# Editing a helical minibinder against a DUF6265 protein

The binder covers a surface of strands and loops on a DUF6265 family protein from Flavobacteriaceae. Aromatic and aliphatic side chains lie among many acidic ones here, offering both nonpolar packing and charge pairing.

Target sequence: MKRYYGRNFLHSKIRAALTFSIVLLLFSCGNSFTRKSNEDHAVSFDWIMGSWIRTNDTSNNQTFETWKKKSSGEYTGFGYTLNSGDTIFQENLRIFNNDISWNLEVTGEDGAPALFPILDFSSEKFTAVNKENDFPKKIVYELRNSQLLATIADEETEIPFVFSKAATE

Starting binder, 81 residues: MSIWAALMEVLTDEIPEEVGRLMKEAKENGNVKEWIEIIEYAIERLKKMLEDPSYSPEEKKQIRRMIRRLRKRLEKLKKQL

A model of the two together, with the target as the first chain:
């Protein structure tokens, strides 16, 4: 007697998402180091900006993520989930540069920020890692086929959030 | 994306709405004790799900993983008391 939405979807996603297809193409950008006037173009997360609607939600949930650029060194994001018109979950997100690296910061419902240094990035993808966090330990954002793919993971589990761009200006 | 987003992926039926309501109330208070109680509640609901034979072995494996993660978070919060 099966009445559970997310079980089949979660089961399928976890099995399908266990691929190690991370390509090490980041070194092809060696020539960009000689052009300081284009430094802002060489490191950009502008592709994440906009309003995004999750297409692979479970249950009766509808999940959204919005991103905007605050400055050349900072992007702000907001993730939230609706159920029957009510917000049941939300979190604040930041991509920012500090003295050490670019970072993804996630501030969850309990107000506890978690920092994920961005270890790898390319023109439309980044990988942020914090092995000291209980879950997730890794967060990957990628623009793929006009969809924003956000994947959260640890050693055992990978959970994909697939977003389509909202139809608006 | 946080452990809370992962929790919402694992919870089924009316449980996501119940947990979401509790979190909304606790957010207004910001109290560590309320967050501990929410995590304890979520763990008890996940344990009940493990008793339901309609879940597959793979689904129960993910439920057990979620319980383990929540227990780690619970111990971290209890140190703040």
């Amino acid at each position: 007697m099966k009445r559970y939405y997310g079980r089949n979807f979660l089961h399928s996603k976890i099995r399908a998402a266990l691929t190690f297809s991370i390509v090490l193409l980041l070194f092809s950008c060696g020539n960009s180091f000689t052009r300081k006037s284009n430094e802002d173009h060489a490191v950009s997360f502008d592709w994440i900006m906009g309003s995004w609607i999750r297409t692979n939600d479970t249950s009766n949930n509808q999940t959204f993520e919005t991103w905007k650029k605050k400055s050349s060194g900072e992007y702000t994001g907001f993730g939230y989930t609706l159920n029957s018109g009510d917000t049941i979950f939300q979190e604040n997100l930041r991509i920012f540069n500090n003295d050490i690296s670019w970072n993804l910061e996630v501030t969850g419902e309990d107000g506890a920020p978690a920092l994920f240094p961005i270890l790898d990035f390319s023109s439309e993808k980044f990988t942020a890692v914090n092995k000291e966090n209980d879950f997730p330990k890794k967060i990957v954002y990628e623009l793929r086929n006009s969809q924003l793919l956000a994947t959260i993971a640890d050693e055992e589990t990978e959970i994909p959030f697939v977003f389509s761009k909202a139809a608006t200006e | 994306m946080s452990i809370w987003a992962a929790l919402m992926e694992v919870l089924t039926d009316e449980i996501p709405e119940e947990v979401g309501r509790l979190m909304k109330e606790a957010k207004e208070n910001g109290n560590v004790k309320e967050w501990i109680e929410i995590i304890e509640y979520a763990i008890e609901r996940l344990k009940k799900m493990l008793e339901d034979p309609s879940y597959s072995p793979e689904e129960k494996k993910q439920i057990r993983r979620m319980i383990r993660r929540l227990r780690k978070r619970l111990e971290k919060l209890k140190k703040q008391l």

All structures and effects on binding are computed, not measured. Each candidate is made from the template, the best design so far. Target residues are labelled as such; all others belong to the binder.

## 1. G20Q

G20, in helix 2, grazes target I88. The predicted effect of G20Q is a sharp drop in binding. Glutamine only brushes target D86 and I88, while the binder shifts and loses contacts with target F135, E109 and D134. A long side chain probably fits poorly here.

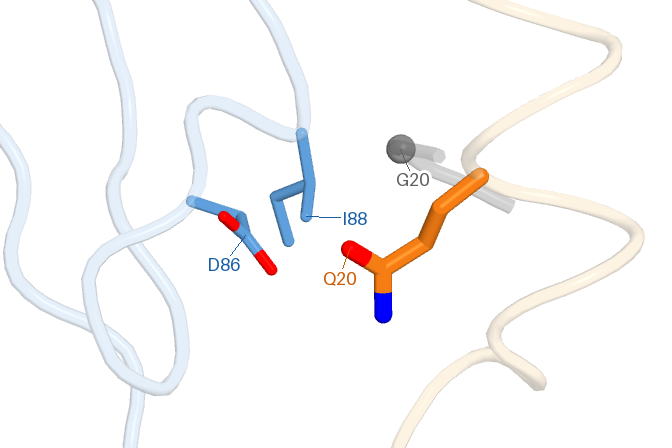
G20Q near target D86 and I88, with the old binder overlaid on the new pose (old side chain gray, new one orange, target residues blue). The close-ups each come from a single predicted structure, whose polar contacts are dashed; some don't hold up in repeat predictions, and the text doesn't count them.

## 2. I3V

I3, in helix 1, rests against target F135, and their backbones share a hydrogen bond. Judged against the template, this candidate's modelled hold is far looser. Valine only skims target F135 and P136; the hydrogen bond disappears, as does R73's salt bridge to target D134. Isoleucine's extra carbon may help seat the helix.

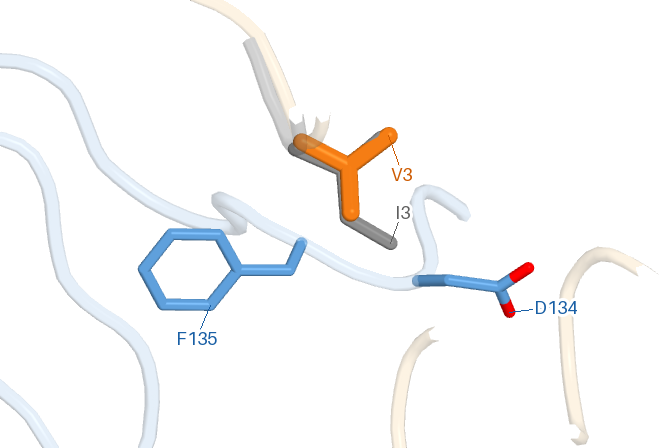
I3V beside target D134 and F135.

## 3. E9R/M23F/R73M

E9 (helix 1) pairs with target R54 and touches target I159, M23 (helix 2) meets target E109, and R73 (helix 4) bridges target D110 and D134. So edited, the binder is predicted to bind far less readily. It cannot be placed reliably. Reversing one paired charge and removing another are plausible causes, though neither is isolated.

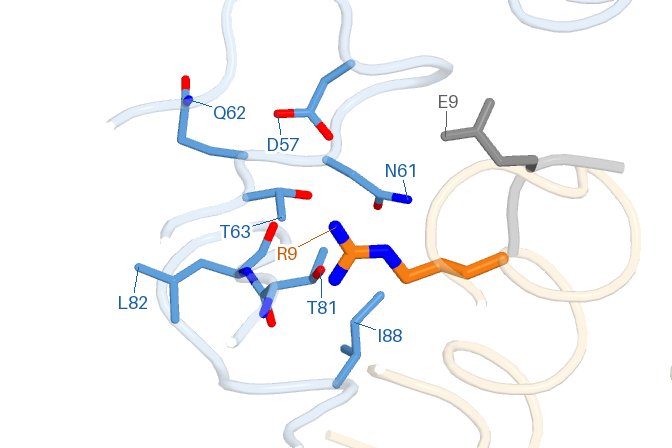
E9R overlaid on the template's pose, with target D57, N61 and T63.

## 4. A5V/T12Q/S56A

A5, in helix 1, sits against target F89; in the loops, T12 grazes target R7 and S56 has no lasting contact. Together, the edits greatly reduce predicted binding. The binder's position becomes uncertain. Valine might crowd the aromatic ring, but the loop edits could also be responsible.

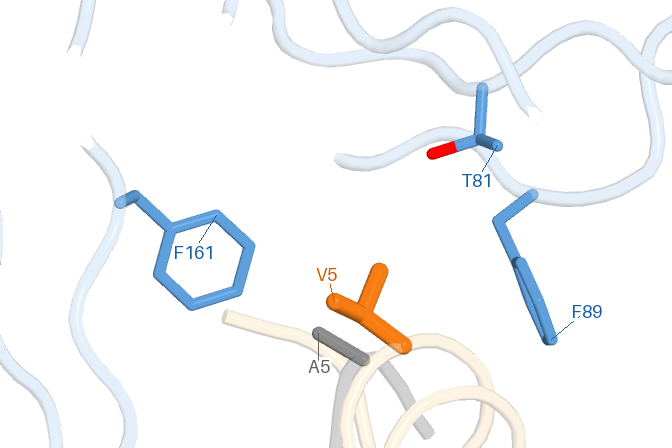
A5V with target T81, F89 and F161.

## 5. E9N/M23L/R73S

E9 and R73 form salt bridges, to target R54 and to target D110 and D134 respectively, while M23 touches target E109. The computed hold is much looser than the template's. No dependable arrangement emerges. Neutral replacements cannot keep the salt bridges, which may be costly even without charge reversal, although M23L could contribute.

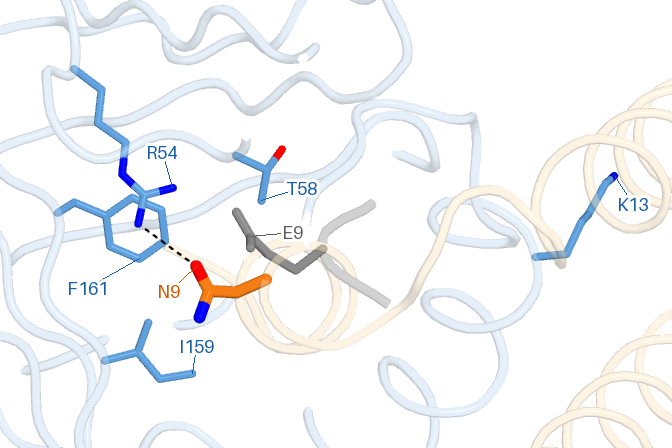
E9N with target R54, I159 and F161.

## 6. M8F/W35E/E58K

M8 (helix 1) brushes target I88, W35 (helix 3) lies against target E109 and D110, and E58 (helix 4) has no stable partner. With these edits, the binder is expected to bind much less readily. Its placement is unresolved. One suspect is W35E, which would put a negative charge beside two acids.

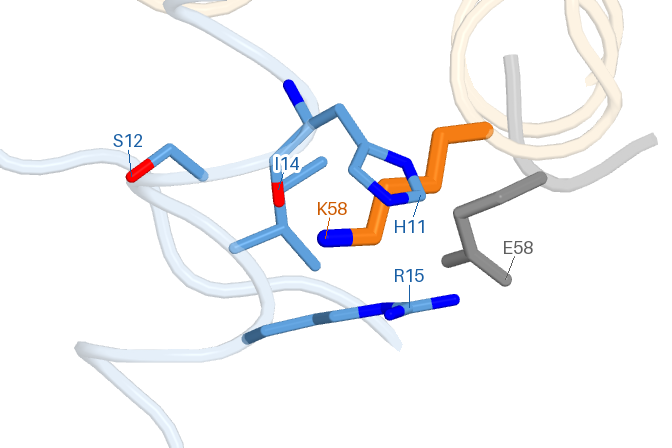
E58K overlaid on the template's pose, with target H11, S12, I14 and R15.

## 7. K27S/W35H/R73Y

K27, in helix 2, pairs with target E109, while W35 and R73 cover the acidic patch of target E109, D110 and D134. The combination cuts predicted binding steeply. The new contacts cannot be assigned with confidence. Removing two positive charges and shrinking the ring at position 35 probably spoils the match to this patch.

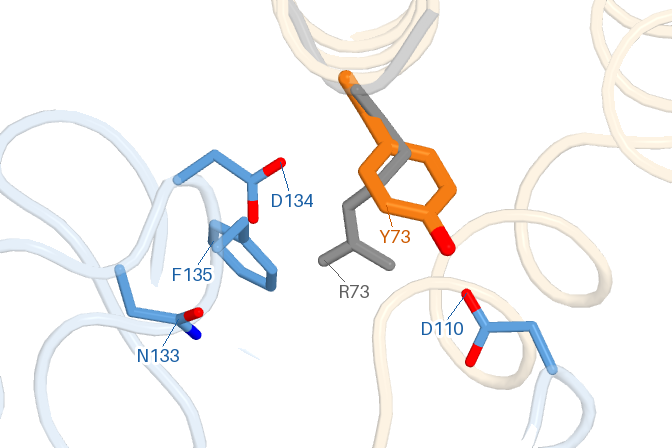
R73Y overlaid on the template's pose, with target D110, D134 and F135.

## 8. M1D/E17P/R65N

M1 nestles among target I152, F161 and F163, its backbone hydrogen-bonding to target E91. E17 (helix 2) grazes target N83, and R65 (helix 4) bonds to the backbone of target E156. Beside the template, this candidate's predicted grip is far weaker. No reliable complex results. Aspartate may repel target E91, and proline may disturb helix 2.

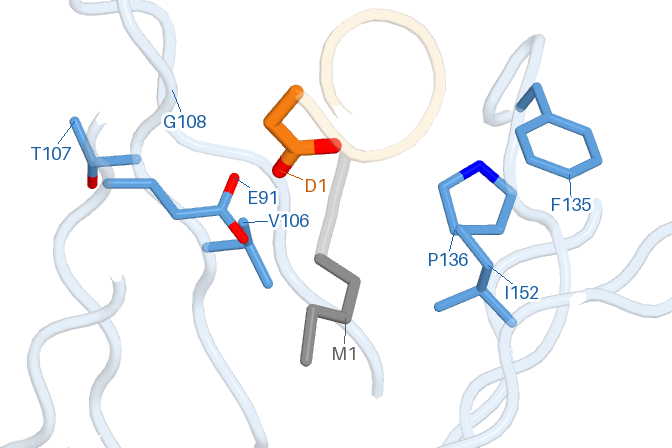
M1D overlaid on the template's pose, with target E91, F135 and I152.

## 9. W35N

W35 lays its broad ring against target E109 and D110. Given asparagine instead, the binder is predicted to bind far less readily. It has no well-defined placement. This lone edit shows that the position matters, probably because a small amide cannot replace tryptophan's packing surface.

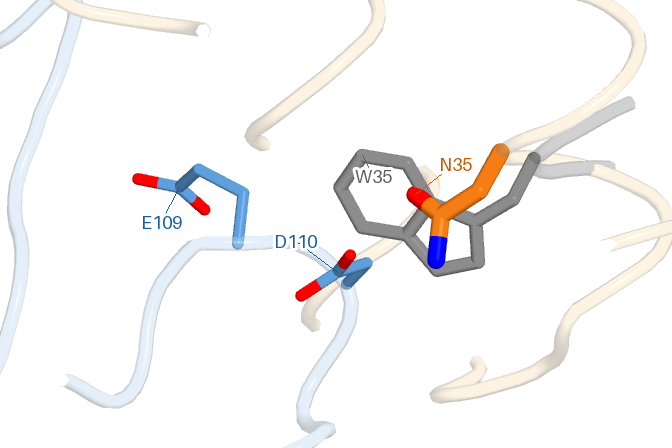
W35N with target E109 and D110.

## 10. K27R/E58K/R73K

K27 pairs with target E109, R73 pairs with target D110 and D134, and E58 lacks a steady partner. These edits lower computed binding greatly. R27 keeps its salt bridge and reaches target T87 and Q90, but K73 holds only target D110. The binder shifts, parting I3 from target F135. Charge alone may not suffice at position 73, though the edits' effects cannot be separated.

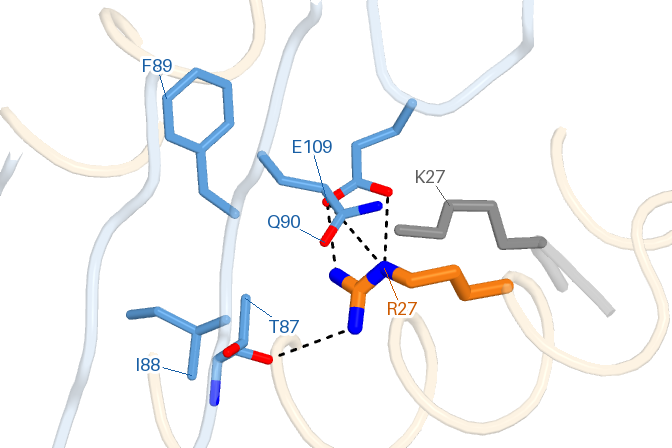
K27R with target T87, Q90 and E109.

## 11. T12M

The loop residue T12 makes glancing contact with target R7. Relative to the template, the modelled hold is far looser. The binder cannot be positioned with confidence, and so faint an original contact does not explain the loss.

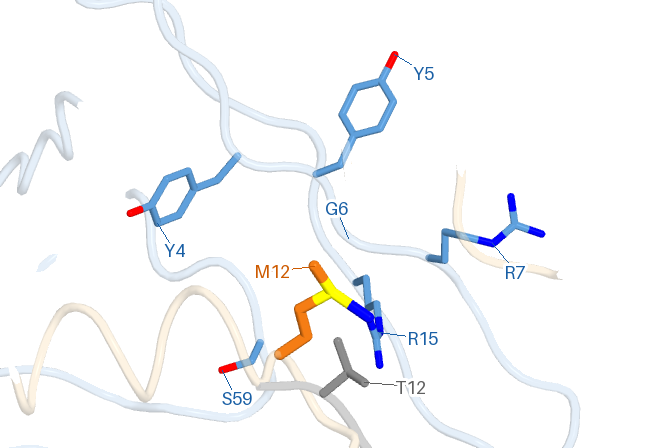
T12M with target Y4, Y5, R7 and R15.

## 12. E17I

E17, in helix 2, only just reaches target N83. Carrying isoleucine, the binder is predicted to bind more readily, and this candidate becomes the template. I17 settles against target N83, although I3's hydrogen bond to target F135, R65's to target E156 and R69's salt bridge to target D154 are lost. Better packing, or less negative charge near an acidic surface, may outweigh those losses.

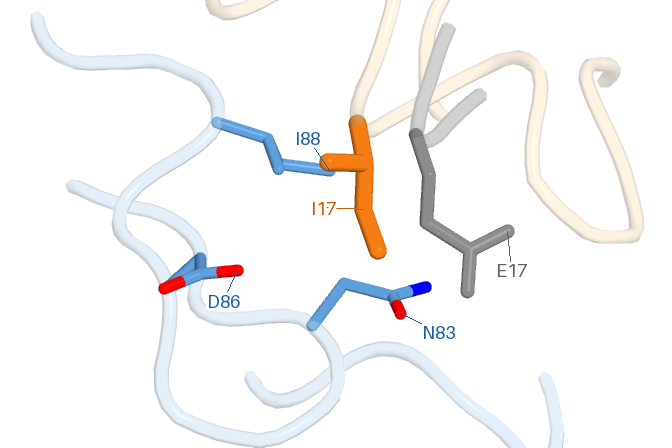
E17I with target N83, D86 and I88.

## 13. M1K/G20A/L77Y

M1 contacts target E91, I152, F161 and F163, G20 grazes target I88, and L77 (helix 4) makes no lasting contact. Together, the edits boost predicted binding, and all three join E17I in the template.

K1 forms salt bridges with target E65 and E91 while still lying against target I152 and F161. Lysine, a hydrocarbon chain with a charged tip, seems suited to this mixed site. A20 rests its methyl group on target I88, and Y77 both leans on and hydrogen-bonds to target D110. I3's backbone bond to target F135 also returns. No single edit can take the credit.

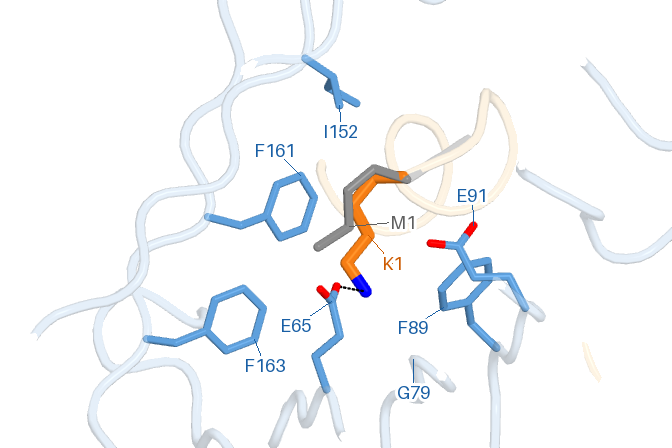
M1K with target E65, E91, I152 and F161.

## 14. K1E/A5E/M8Q

K1 pairs with target E65 and E91, while A5 and M8 lie against target F89 and I88 respectively. Judged against the template, the predicted hold is far looser. No trustworthy placement is found. Likely contributors are repulsion at position 1 and polar groups pressed onto nonpolar surface.

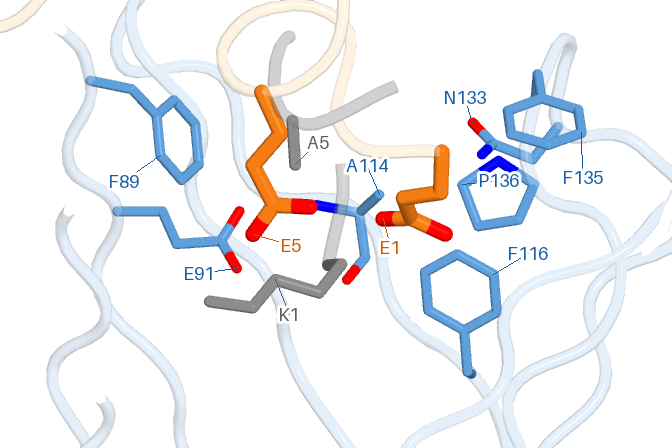
K1E and A5E overlaid on the template's pose, with target F89, E91 and F135.

## 15. R69Y

In the current template, R69 (helix 4) touches target F135, pairs with target D154 and hydrogen-bonds to target T157. With tyrosine there, the binder is expected to bind much less readily. Y69 bonds to target D110 instead, and the binder shifts: helix 2 gains contacts while I3 and W4 lose some. Arginine's reach and charge probably help fix the orientation.

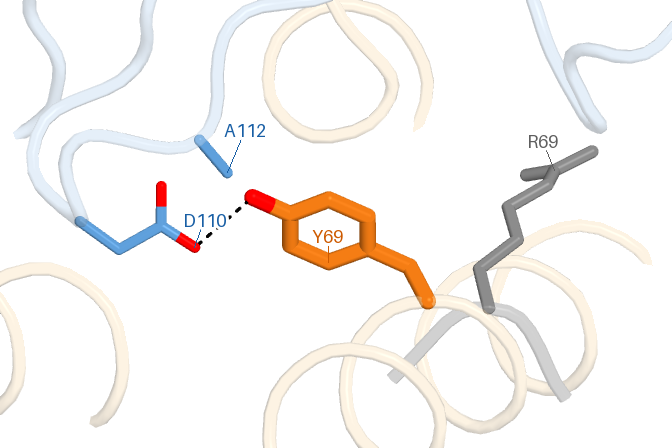
R69Y with target D110 and A112, the old binder overlaid on the new pose.

## 16. A20M

A20 sits against target I88. A20M reduces predicted binding. Methionine touches both target T87 and I88, so the contacts alone do not explain the decline. Taken with G20Q, it suggests that this position accommodates small side chains best.

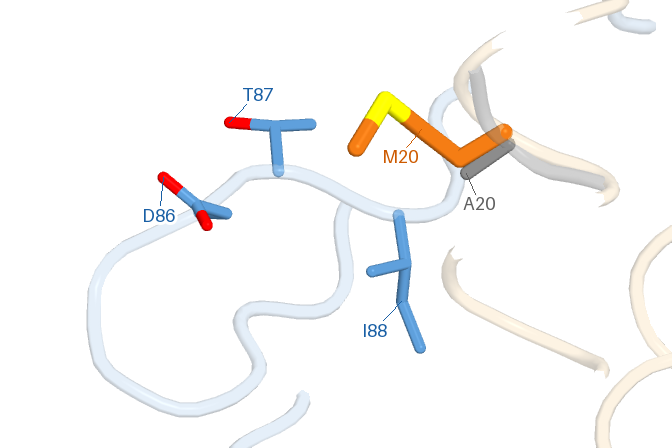
A20M with target D86, T87 and I88, the old binder overlaid on the new pose.

## 17. E14D

E14, in helix 2, has no persistent contact with the target. The modelled hold is about as firm as the template's, and the edit is not kept. Aspartate likewise finds no partner, which probably explains the tolerance, although R65 loses a hydrogen bond to target T157.

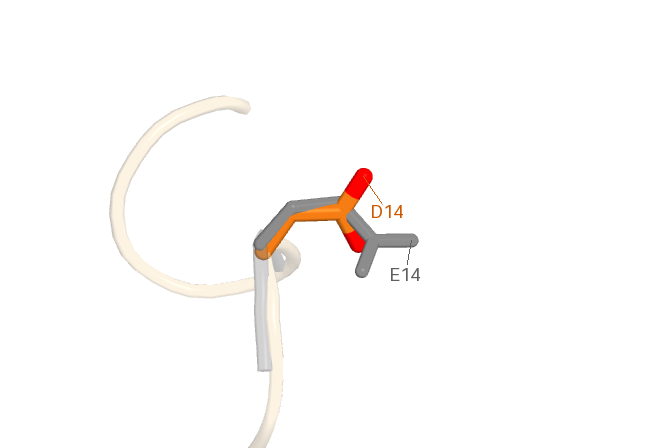
E14D, with no target residue near enough to draw.

## What this target wants from a binder

The best design is candidate 13, carrying M1K/E17I/G20A/L77Y. Its interface is confidently modelled, and its predicted binding is far better than the starting binder's.

Final sequence: KSIWAALMEVLTDEIPIEVARLMKEAKENGNVKEWIEIIEYAIERLKKMLEDPSYSPEEKKQIRRMIRRLRKRLEKYKKQL

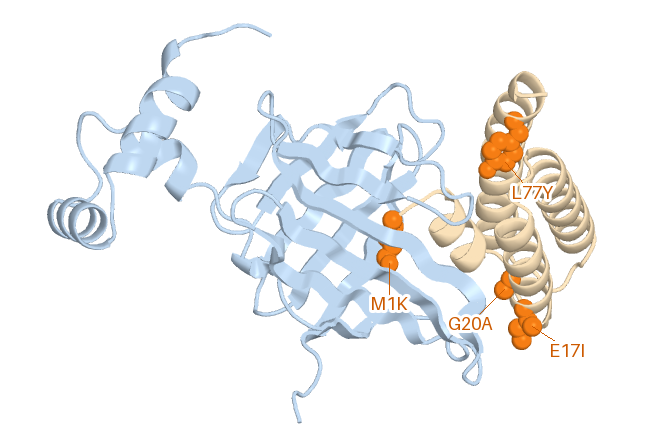
The final complex, with the target pale blue, the binder pale orange and side chains that differ from the start as orange spheres.

Near the binder's N terminus, the predictions favor a long, positive side chain at position 1, between target E65, E91 and their nonpolar neighbours, and isoleucine at position 3 against target F135. The best design also keeps W4 and A5 on target F89, and E9 paired with target R54. Along helix 2, they favor nonpolar isoleucine at 17 and a small residue at 20, beside target I88.

The target's acidic patches appear best served by aromatic packing and positive charge: W35 and Y77 at target D110, K27 at target E109, R73 between target D110 and D134, and R69 at target D154. Single edits support I3, I17, W35 and R69; the evidence for K1, E9, K27, R73 and Y77 comes only from contacts and combined edits.

The predictions disfavor long side chains at 20, methionine at 12, smaller residues at 3 or 35, and combinations that remove salt bridges or point acids at the target's acids. New contacts seem to help little when the binder shifts and loosens its first helix.